Substitutions in an antibody Fv modelled against ribosomal protein bL25

The target is large ribosomal subunit protein bL25 (rplY) from Marinomonas sp.: MSLSINAVARTQEGKGASRRLRNEGLVPAVIYGGETAPVSISFKDNELLKAVGTPGFLTGLVEVTVEGKTEQVLVKALQRHPSTGAVMHMDLQRAQADKAITTRVPLSFINAAQSEGVSKQGGRLTVESKLAEVRCLPANLPEVLTVDVIKGQLDQIFHLSDVILPEGVELVSLLKGEDHDQPIARIGKSKR

The starting antibody Fv, numbered sequentially along each chain, is: VH: QVQLVQSGAEVKKPGASVKLSCKASGYTFTDYYINWVRQAPGKGLEWIARINPNSGGTYYNEKFKGRATLTADKSTSTAYMQLSSLRSEDTAVYFCARDTYYYDSSGYDEYFDYWGQGTTVTVSS VL: DIVMTQSPSSLSASVGDRVTITCKASQSISSYVAWYQQKPGKAPKALIYAASSLQSGVPDRFTGSGSGTDFTLTISSLQPEDFADYFCQQSYSTPYTFGGGTKVEIK

Computed backbone of the complex, before any changes:
Amino acid sequence: MSLSINAVARTQEGKGASRRLRNEGLVPAVIYGGETAPVSISFKDNELLKAVGTPGFLTGLVEVTVEGKTEQVLVKALQRHPSTGAVMHMDLQRAQADKAITTRVPLSFINAAQSEGVSKQGGRLTVESKLAEVRCLPANLPEVLTVDVIKGQLDQIFHLSDVILPEGVELVSLLKGEDHDQPIARIGKSKR
Amino acid sequence: QVQLVQSGAEVKKPGASVKLSCKASGYTFTDYYINWVRQAPGKGLEWIARINPNSGGTYYNEKFKGRATLTADKSTSTAYMQLSSLRSEDTAVYFCARDTYYYDSSGYDEYFDYWGQGTTVTVSS
Amino acid sequence: DIVMTQSPSSLSASVGDRVTITCKASQSISSYVAWYQQKPGKAPKALIYAASSLQSGVPDRFTGSGSGTDFTLTISSLQPEDFADYFCQQSYSTPYTFGGGTKVEIK
């Protein structure tokens, strides 16, 4: 993906400076990671809004141009206003297409209601982990990881090894061995 | 107060085996992994293996797989490491260390919070 | 295996000095770093875990920072009891590996 966006460098940091930037139609962000020091930047709100709406911007490599110099980054975090949904701040991690990254990805548990444990045995799915840490090349970074619990029984515990992994994606916890296969959800007795 | 008390120094000839012990006290032995780490004279630290004292499950550094064997005795709260086919390069101080990992812990706050005093193993002809 | 390259290998400093020790991982390891202090003839003692979290009972003059590949241990005001060897350790993947160490000598 060759998505790109322009930014301007900033030297003003902190809560007051960030509020002032946003009042001027700018969204503060930070580029960090790799072999260089963190860089504070800002985006024009209208340009960022358009970019965030573009497929692949939040899930793939993005080129950010700051004062004529380009950096390849991934959107690591995005802070939104709780009532308006406007982007308030972005954290950008430097990435190279040929070097693996480590980041947290949301888990999606599907088919719980259709499982025997929930539909016939009086169970309820309790999610214990909403995120899983993955290692992959930037191009392979999934937006979400799926756990299919359709075959779940009452009292069943689901673990990291039950996560459906796309090609090129590894769970970081399992890089330490199978004894780090932590639980992520369970079907237990429903509580009112 | 957490304590790990290790067995005394050993002198061995090449090709022999050694079995080291690590007695834990001051905490529930089966709740924490025990790791073994060695330090050759004037050198850095090298991780050998870990054991889950509750299940007996082990995980070995490939460098030591086949030579190192970890066991644990729940009744005495003691972890053991046997190292076979000793070579002069195995001369080191061997430490046991408690791992902060337990089943529900986050991954990156795992580290070795308490260490035994170390056991010196000397392998010489 | 992940290589932890630690620098400097030794340094001399006076009481009250700010001391900085760095570790560079051969690949991105997020925040899976701990720092240990080891005095001659003794076992290592944990100082920092998760790159920046202070172990209980460790003075707050010790701080850790970093994420990804570059990590730093800082002693803000060196004390006489701080002369020792210092090691970083990654817990991202097995085998767990340590930096080569930094010997801190007090003048």

All structures and changes in binding described here come from computation, and none has been checked by experiment.

What happens on changing heavy serine 106 to glutamate, heavy aspartate 109 to serine and light serine 93 to aspartate?

Prediction: The variant is expected to be a far weaker binder, so the starting design remains the incumbent, the best so far. Light Ser93 originally rests against target Leu175, while neither heavy residue has a steady target contact. The new complex cannot be modelled reliably, so contacts cannot explain the loss.

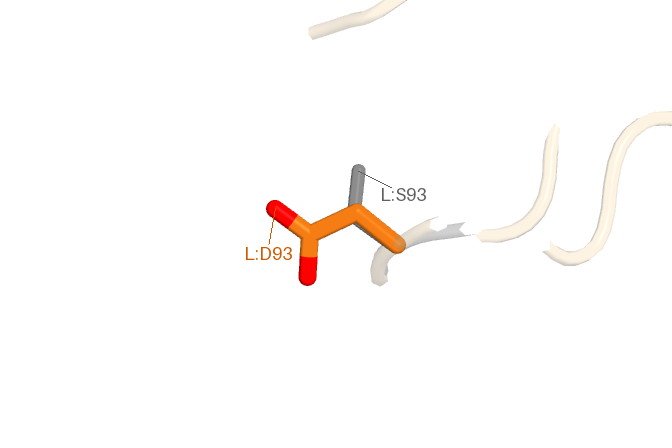
Light serine 93 to aspartate, with the old binder overlaid on the new pose, the old side chain gray, the new one orange and no target residue (blue elsewhere) near enough to draw. Dashes in these pictures mark polar contacts in a single prediction; the text goes by what most predictions agree on, which may be fewer bonds.

What about heavy glycine 57 to lysine with light serine 28 to aspartate?

Prediction: The pair is expected to enhance affinity and is carried forward. Light Ser28 only grazes target Ala100 and Thr102. Aspartate, a good hydrogen-bond acceptor, lies against target Ile101 and Thr102 and bonds to Gln93 and Thr102, while light Gln27 gains a hydrogen bond to target Arg135. Heavy Lys57 finds no steady partner here, so light Asp28 is the likelier cause, though it is not tested alone.

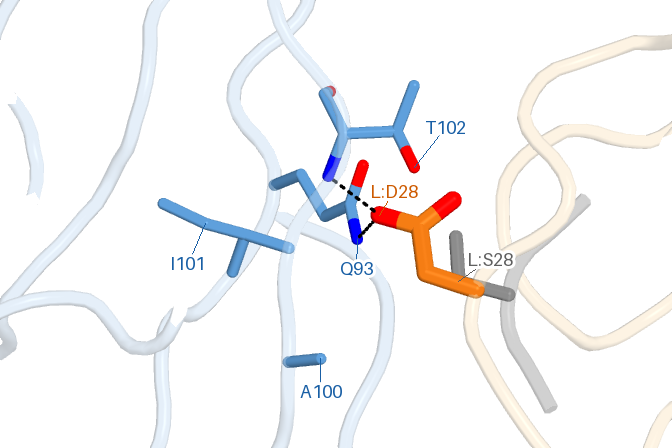
Light serine 28 to aspartate, with target Gln93, Ala100, Ile101 and Thr102.

How do heavy lysine 57 to glycine, light serine 93 to asparagine and light threonine 94 to leucine fare?

Prediction: Expected affinity is about the same, and the incumbent stays. Light Asn93 touches target Leu175 as serine does. Light Leu94 still meets target Lys176 but loses threonine's hydrogen bonds to Leu175. New packing of heavy Tyr33 against target His180 may compensate.

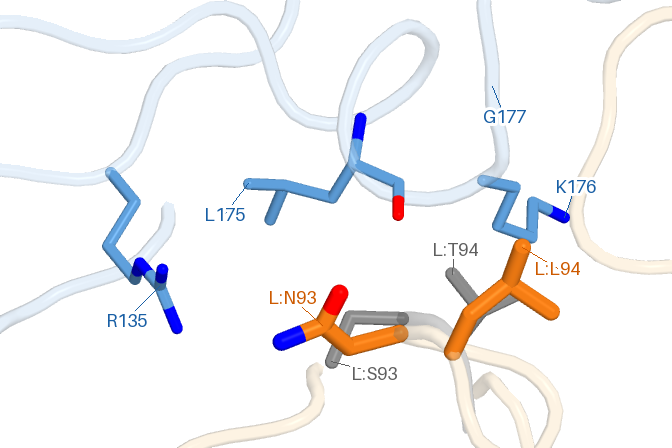
Light threonine 94 to leucine and serine 93 to asparagine, with target Arg135, Leu175, Lys176 and Gly177.

What follows from heavy tyrosine 102 to tryptophan, heavy aspartate 109 to proline and light serine 93 to aspartate?

Prediction: The calculation disfavors this variant, and it is dropped. Light Asp93 only skims target Arg135, Leu175 and Lys176, and light Thr94 loses its backbone pairing with target Leu175. Neither substituted heavy position holds the target before or after, yet the backbones of heavy Ser105 and Gly107 lose their hydrogen bonds to target Gln182 and Lys176, respectively.

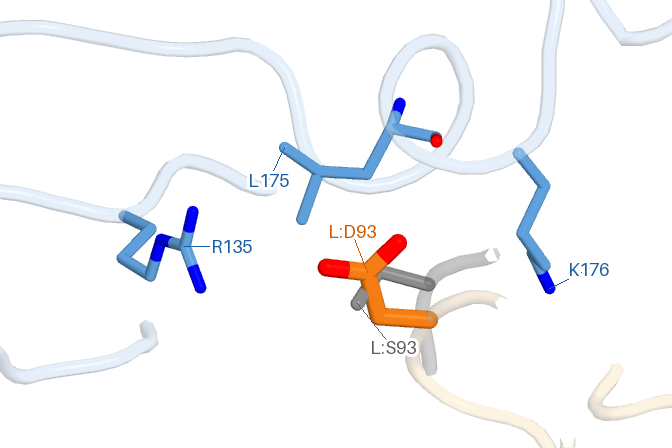
Light serine 93 to aspartate, with target Arg135, Leu175 and Lys176.

What is the effect of heavy lysine 57 to glycine with light tyrosine 92 to tryptophan?

Prediction: These substitutions are expected to reduce affinity greatly and are not kept. Light Tyr92 hydrogen-bonds to target Thr102 and nestles among Thr102, Arg135, Val172 and Leu175. Tryptophan is bulkier and lacks the hydroxyl, so it may fit poorly, although the variant yields no dependable structure to show this.

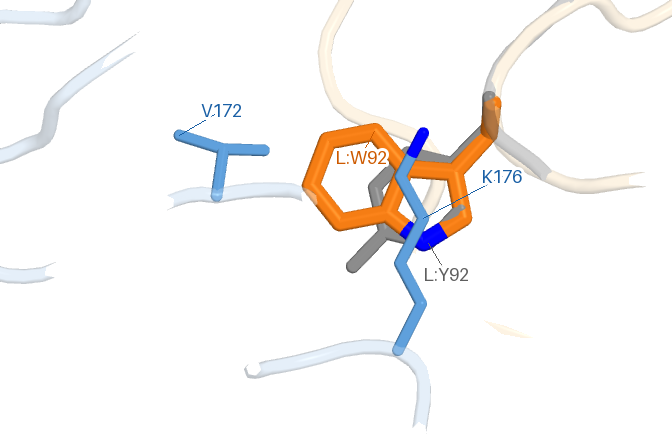
Light tyrosine 92 to tryptophan, with the old binder overlaid on the new pose beside target Val172 and Lys176.

How does heavy aspartate 31 to lysine combine with light serine 93 to aspartate?

Prediction: The variant is probably a weaker binder by the calculation, so the incumbent stands. Light Asp93 keeps the contact with target Leu175 and adds a salt bridge to Arg135, while heavy position 31 stays unengaged. Target Asp179, however, loses its contacts with heavy Tyr33 and its salt bridge to heavy Arg50. This may outweigh the gains, which include a hydrogen bond from heavy Asn52 to that same aspartate.

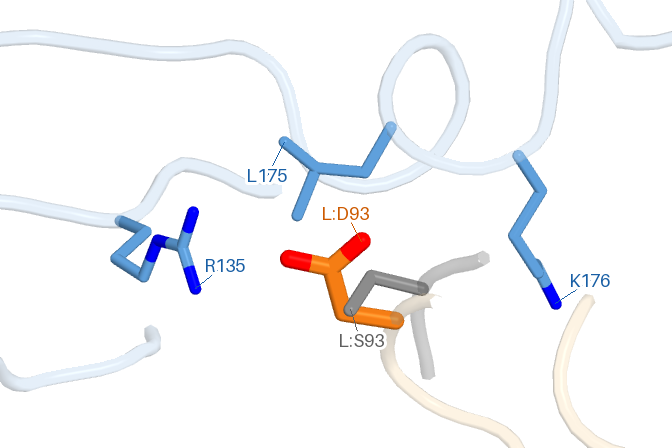
Light serine 93 to aspartate, beside target Arg135, Leu175 and Lys176.

What comes of heavy aspartate 31 to arginine, heavy tyrosine 102 to threonine, heavy aspartate 109 to proline and light serine 93 to glutamate?

Prediction: Slightly favored by the calculation, this variant becomes the incumbent. Light Glu93 stays against target Leu175 and forms a salt bridge with Arg135, this time with the contacts to target Asp179 intact. Being longer than aspartate, it may reach the arginine more easily, though no substitution is isolated. The three heavy positions make no steady target contact before or after. Heavy Ser105 and Gly107 again lose their backbone bonds, which suggests those are dispensable.

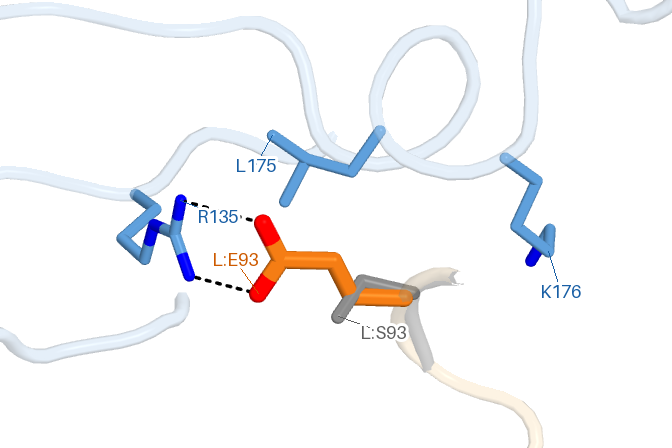
Light serine 93 to glutamate, with target Arg135, Leu175 and Lys176.

What do heavy arginine 31 to lysine and heavy lysine 57 to arginine do?

Prediction: Little change in affinity is expected, and neither is adopted. In the current incumbent, heavy Lys57 forms a salt bridge with target Glu178, and arginine preserves that charge pairing. Heavy position 31 still lacks a partner, and light Ser91 loses its backbone bond to target Lys176.

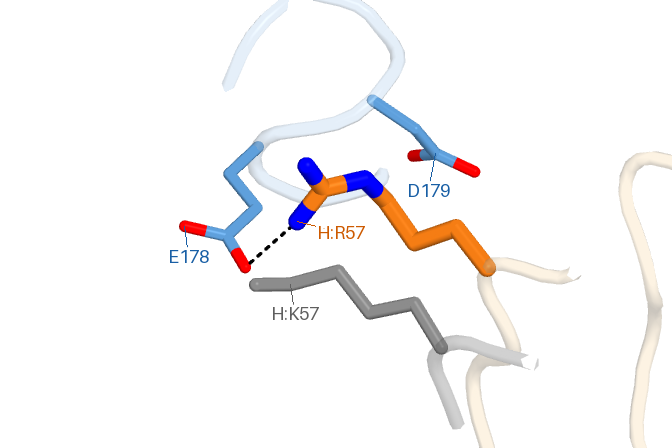
Heavy lysine 57 to arginine, with target Glu178 and Asp179.

What about heavy arginine 31 to lysine, heavy tyrosine 101 to tryptophan and light tyrosine 92 to tryptophan?

Prediction: A far weaker binder is expected, and the variant is discarded. Its placement is too uncertain to tell what becomes of the contact between heavy position 101 and target His180, or of the cluster around light position 92. Both variants with light Trp92 fare very badly, which makes it the main suspect.

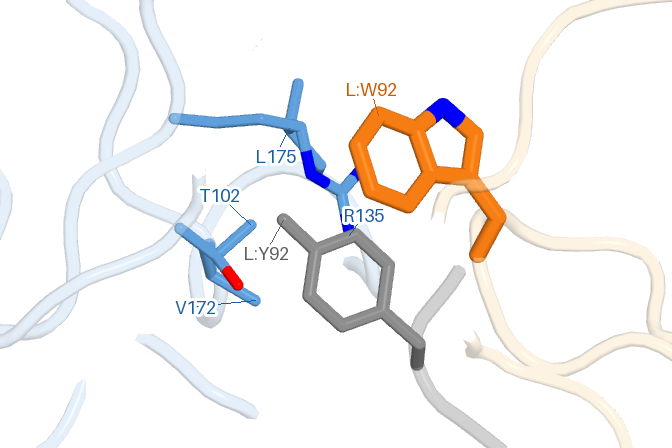
Light tyrosine 92 to tryptophan, with target Thr102, Arg135, Val172 and Leu175.

How do heavy tyrosine 101 to tryptophan, heavy serine 105 to proline and light serine 31 to asparagine fare?

Prediction: The calculation has no clear preference, so the incumbent stays. Heavy Trp101 lies against target His180 as tyrosine does. Heavy Pro105 trades serine's faint touch on target Gln182 for packing against Glu128, and light position 31 remains unengaged. Heavy Tyr103 gains contacts with target Asp179 and Gln182, perhaps offset by light Thr94 losing its backbone pairing with target Leu175.

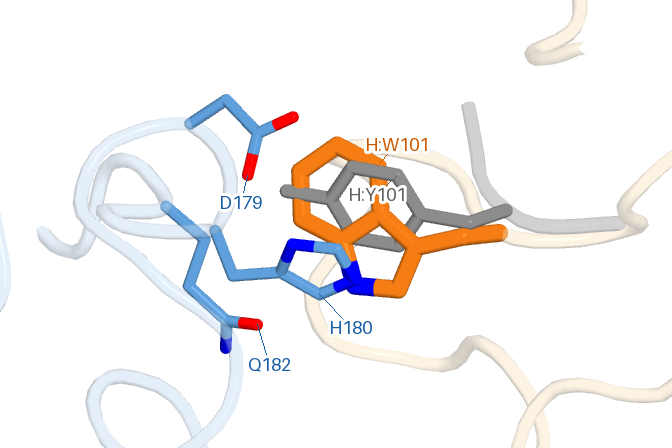
Heavy tyrosine 101 to tryptophan, with the old binder overlaid on the new pose beside target Asp179, His180 and Gln182.

What if heavy aspartate 104 to glutamate accompanies heavy tyrosine 101 to tryptophan, heavy serine 105 to proline and light serine 31 to asparagine?

Prediction: The set is expected to enhance affinity slightly, and all four are carried forward. The broad ring of heavy Trp101 now covers target Gln182 as well as His180, and heavy Tyr33 also reaches that histidine. Heavy Glu104 and Pro105 merely brush the target, and light Asn31 has no steady contact. Only heavy Glu104 separates this variant from the previous one, so it seems to tip the balance, perhaps by shifting its loop.

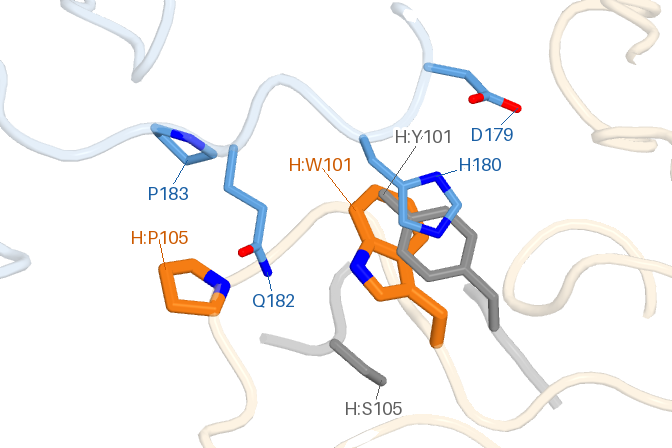
Heavy tyrosine 101 to tryptophan and serine 105 to proline, with target Asp179, His180, Gln182 and Pro183.

What results from heavy tyrosine 103 to histidine with light tyrosine 96 to asparagine?

Prediction: The pair is expected to reduce affinity and is left behind. Heavy Tyr103 leans on target Pro183 and light Tyr96 on target Lys176, whereas histidine makes only glancing contact and asparagine none that lasts. Heavy Tyr33 and Tyr59 also lose contacts along this stretch of the target. The smaller side chains probably offer too little packing surface, though their effects cannot be separated.

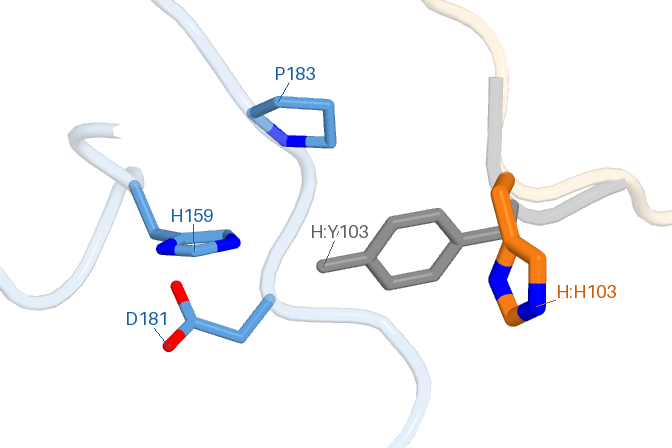
Heavy tyrosine 103 to histidine, with target His159, Asp181 and Pro183.

What does heavy glutamate 110 to tyrosine do alone?

Prediction: It is disfavored by the calculation, and glutamate stays. Heavy Glu110 forms a salt bridge with target Lys176 and a hydrogen bond with His180. Tyrosine touches both and bonds to target Gln182, but cannot supply the negative charge, a likely reason for the decline. Light Gln27 and Asp28 also lose hydrogen bonds, suggesting that the disturbance spreads across the interface.

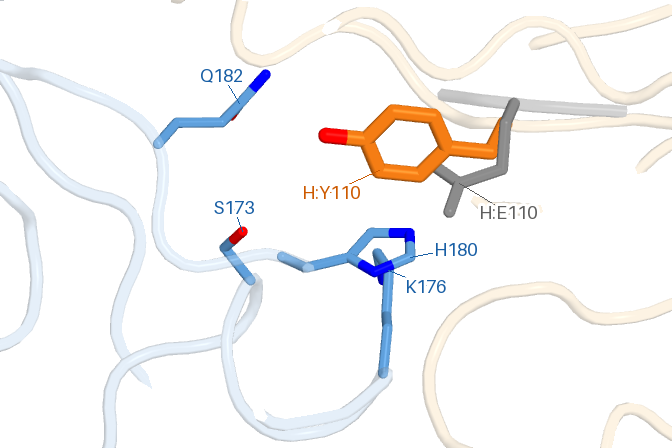
Heavy glutamate 110 to tyrosine, with target Ser173, Lys176, His180 and Gln182.

How does heavy arginine 31 to lysine combine with heavy serine 55 to threonine?

Prediction: Expected affinity is essentially unchanged, and the incumbent stands. Both substitutions are conservative, and neither position steadily contacts the target before or after.

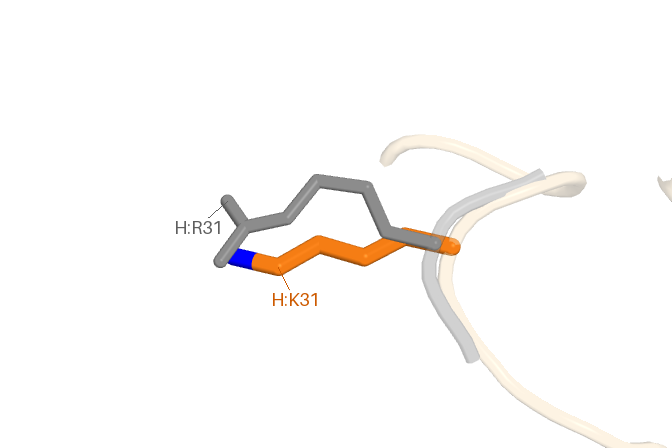
Heavy arginine 31 to lysine, with no target residue near enough to draw.

The best design overall is expected to be a far stronger binder than the start. It carries heavy Arg31, Lys57, Trp101, Thr102, Glu104, Pro105 and Pro109, with light Asp28, Asn31 and Glu93: VH: QVQLVQSGAEVKKPGASVKLSCKASGYTFTRYYINWVRQAPGKGLEWIARINPNSGKTYYNEKFKGRATLTADKSTSTAYMQLSSLRSEDTAVYFCARDTWTYEPSGYPEYFDYWGQGTTVTVSS VL: DIVMTQSPSSLSASVGDRVTITCKASQDISNYVAWYQQKPGKAPKALIYAASSLQSGVPDRFTGSGSGTDFTLTISSLQPEDFADYFCQQSYETPYTFGGGTKVEIK

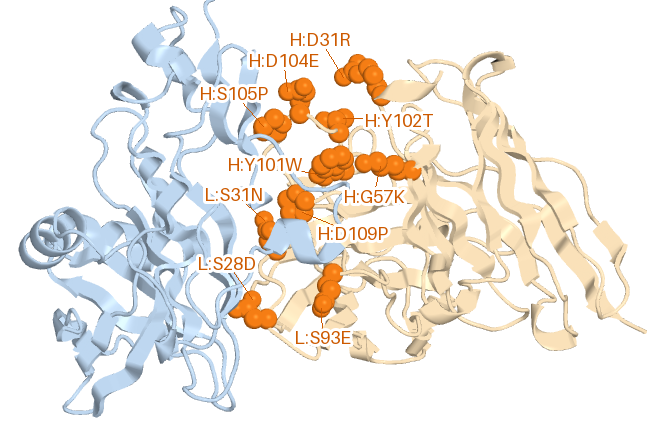
The whole final complex, with the target pale blue, the binder pale orange and the side chains that differ from the start as orange spheres.

The predictions favor a binder that surrounds target Lys176 with an acid at heavy 110 and an aromatic ring at light 96. Along the adjoining target loop, they favor heavy Tyr33 and Arg50 holding Asp179, and large aromatics at heavy 101 and 103 covering His180, Gln182 and Pro183. On the target's strands, they favor light Asp28 and Tyr92 around Thr102, and light Glu93 opposite Arg135. Light Ser30 and Tyr32 bond to target Glu133 but are never varied.

The calculation argues against tyrosine at heavy 110. On the less direct evidence of combined substitutions, it also disfavors tryptophan at light 92, aspartate at light 93, and shrinking heavy Tyr103 and light Tyr96 together.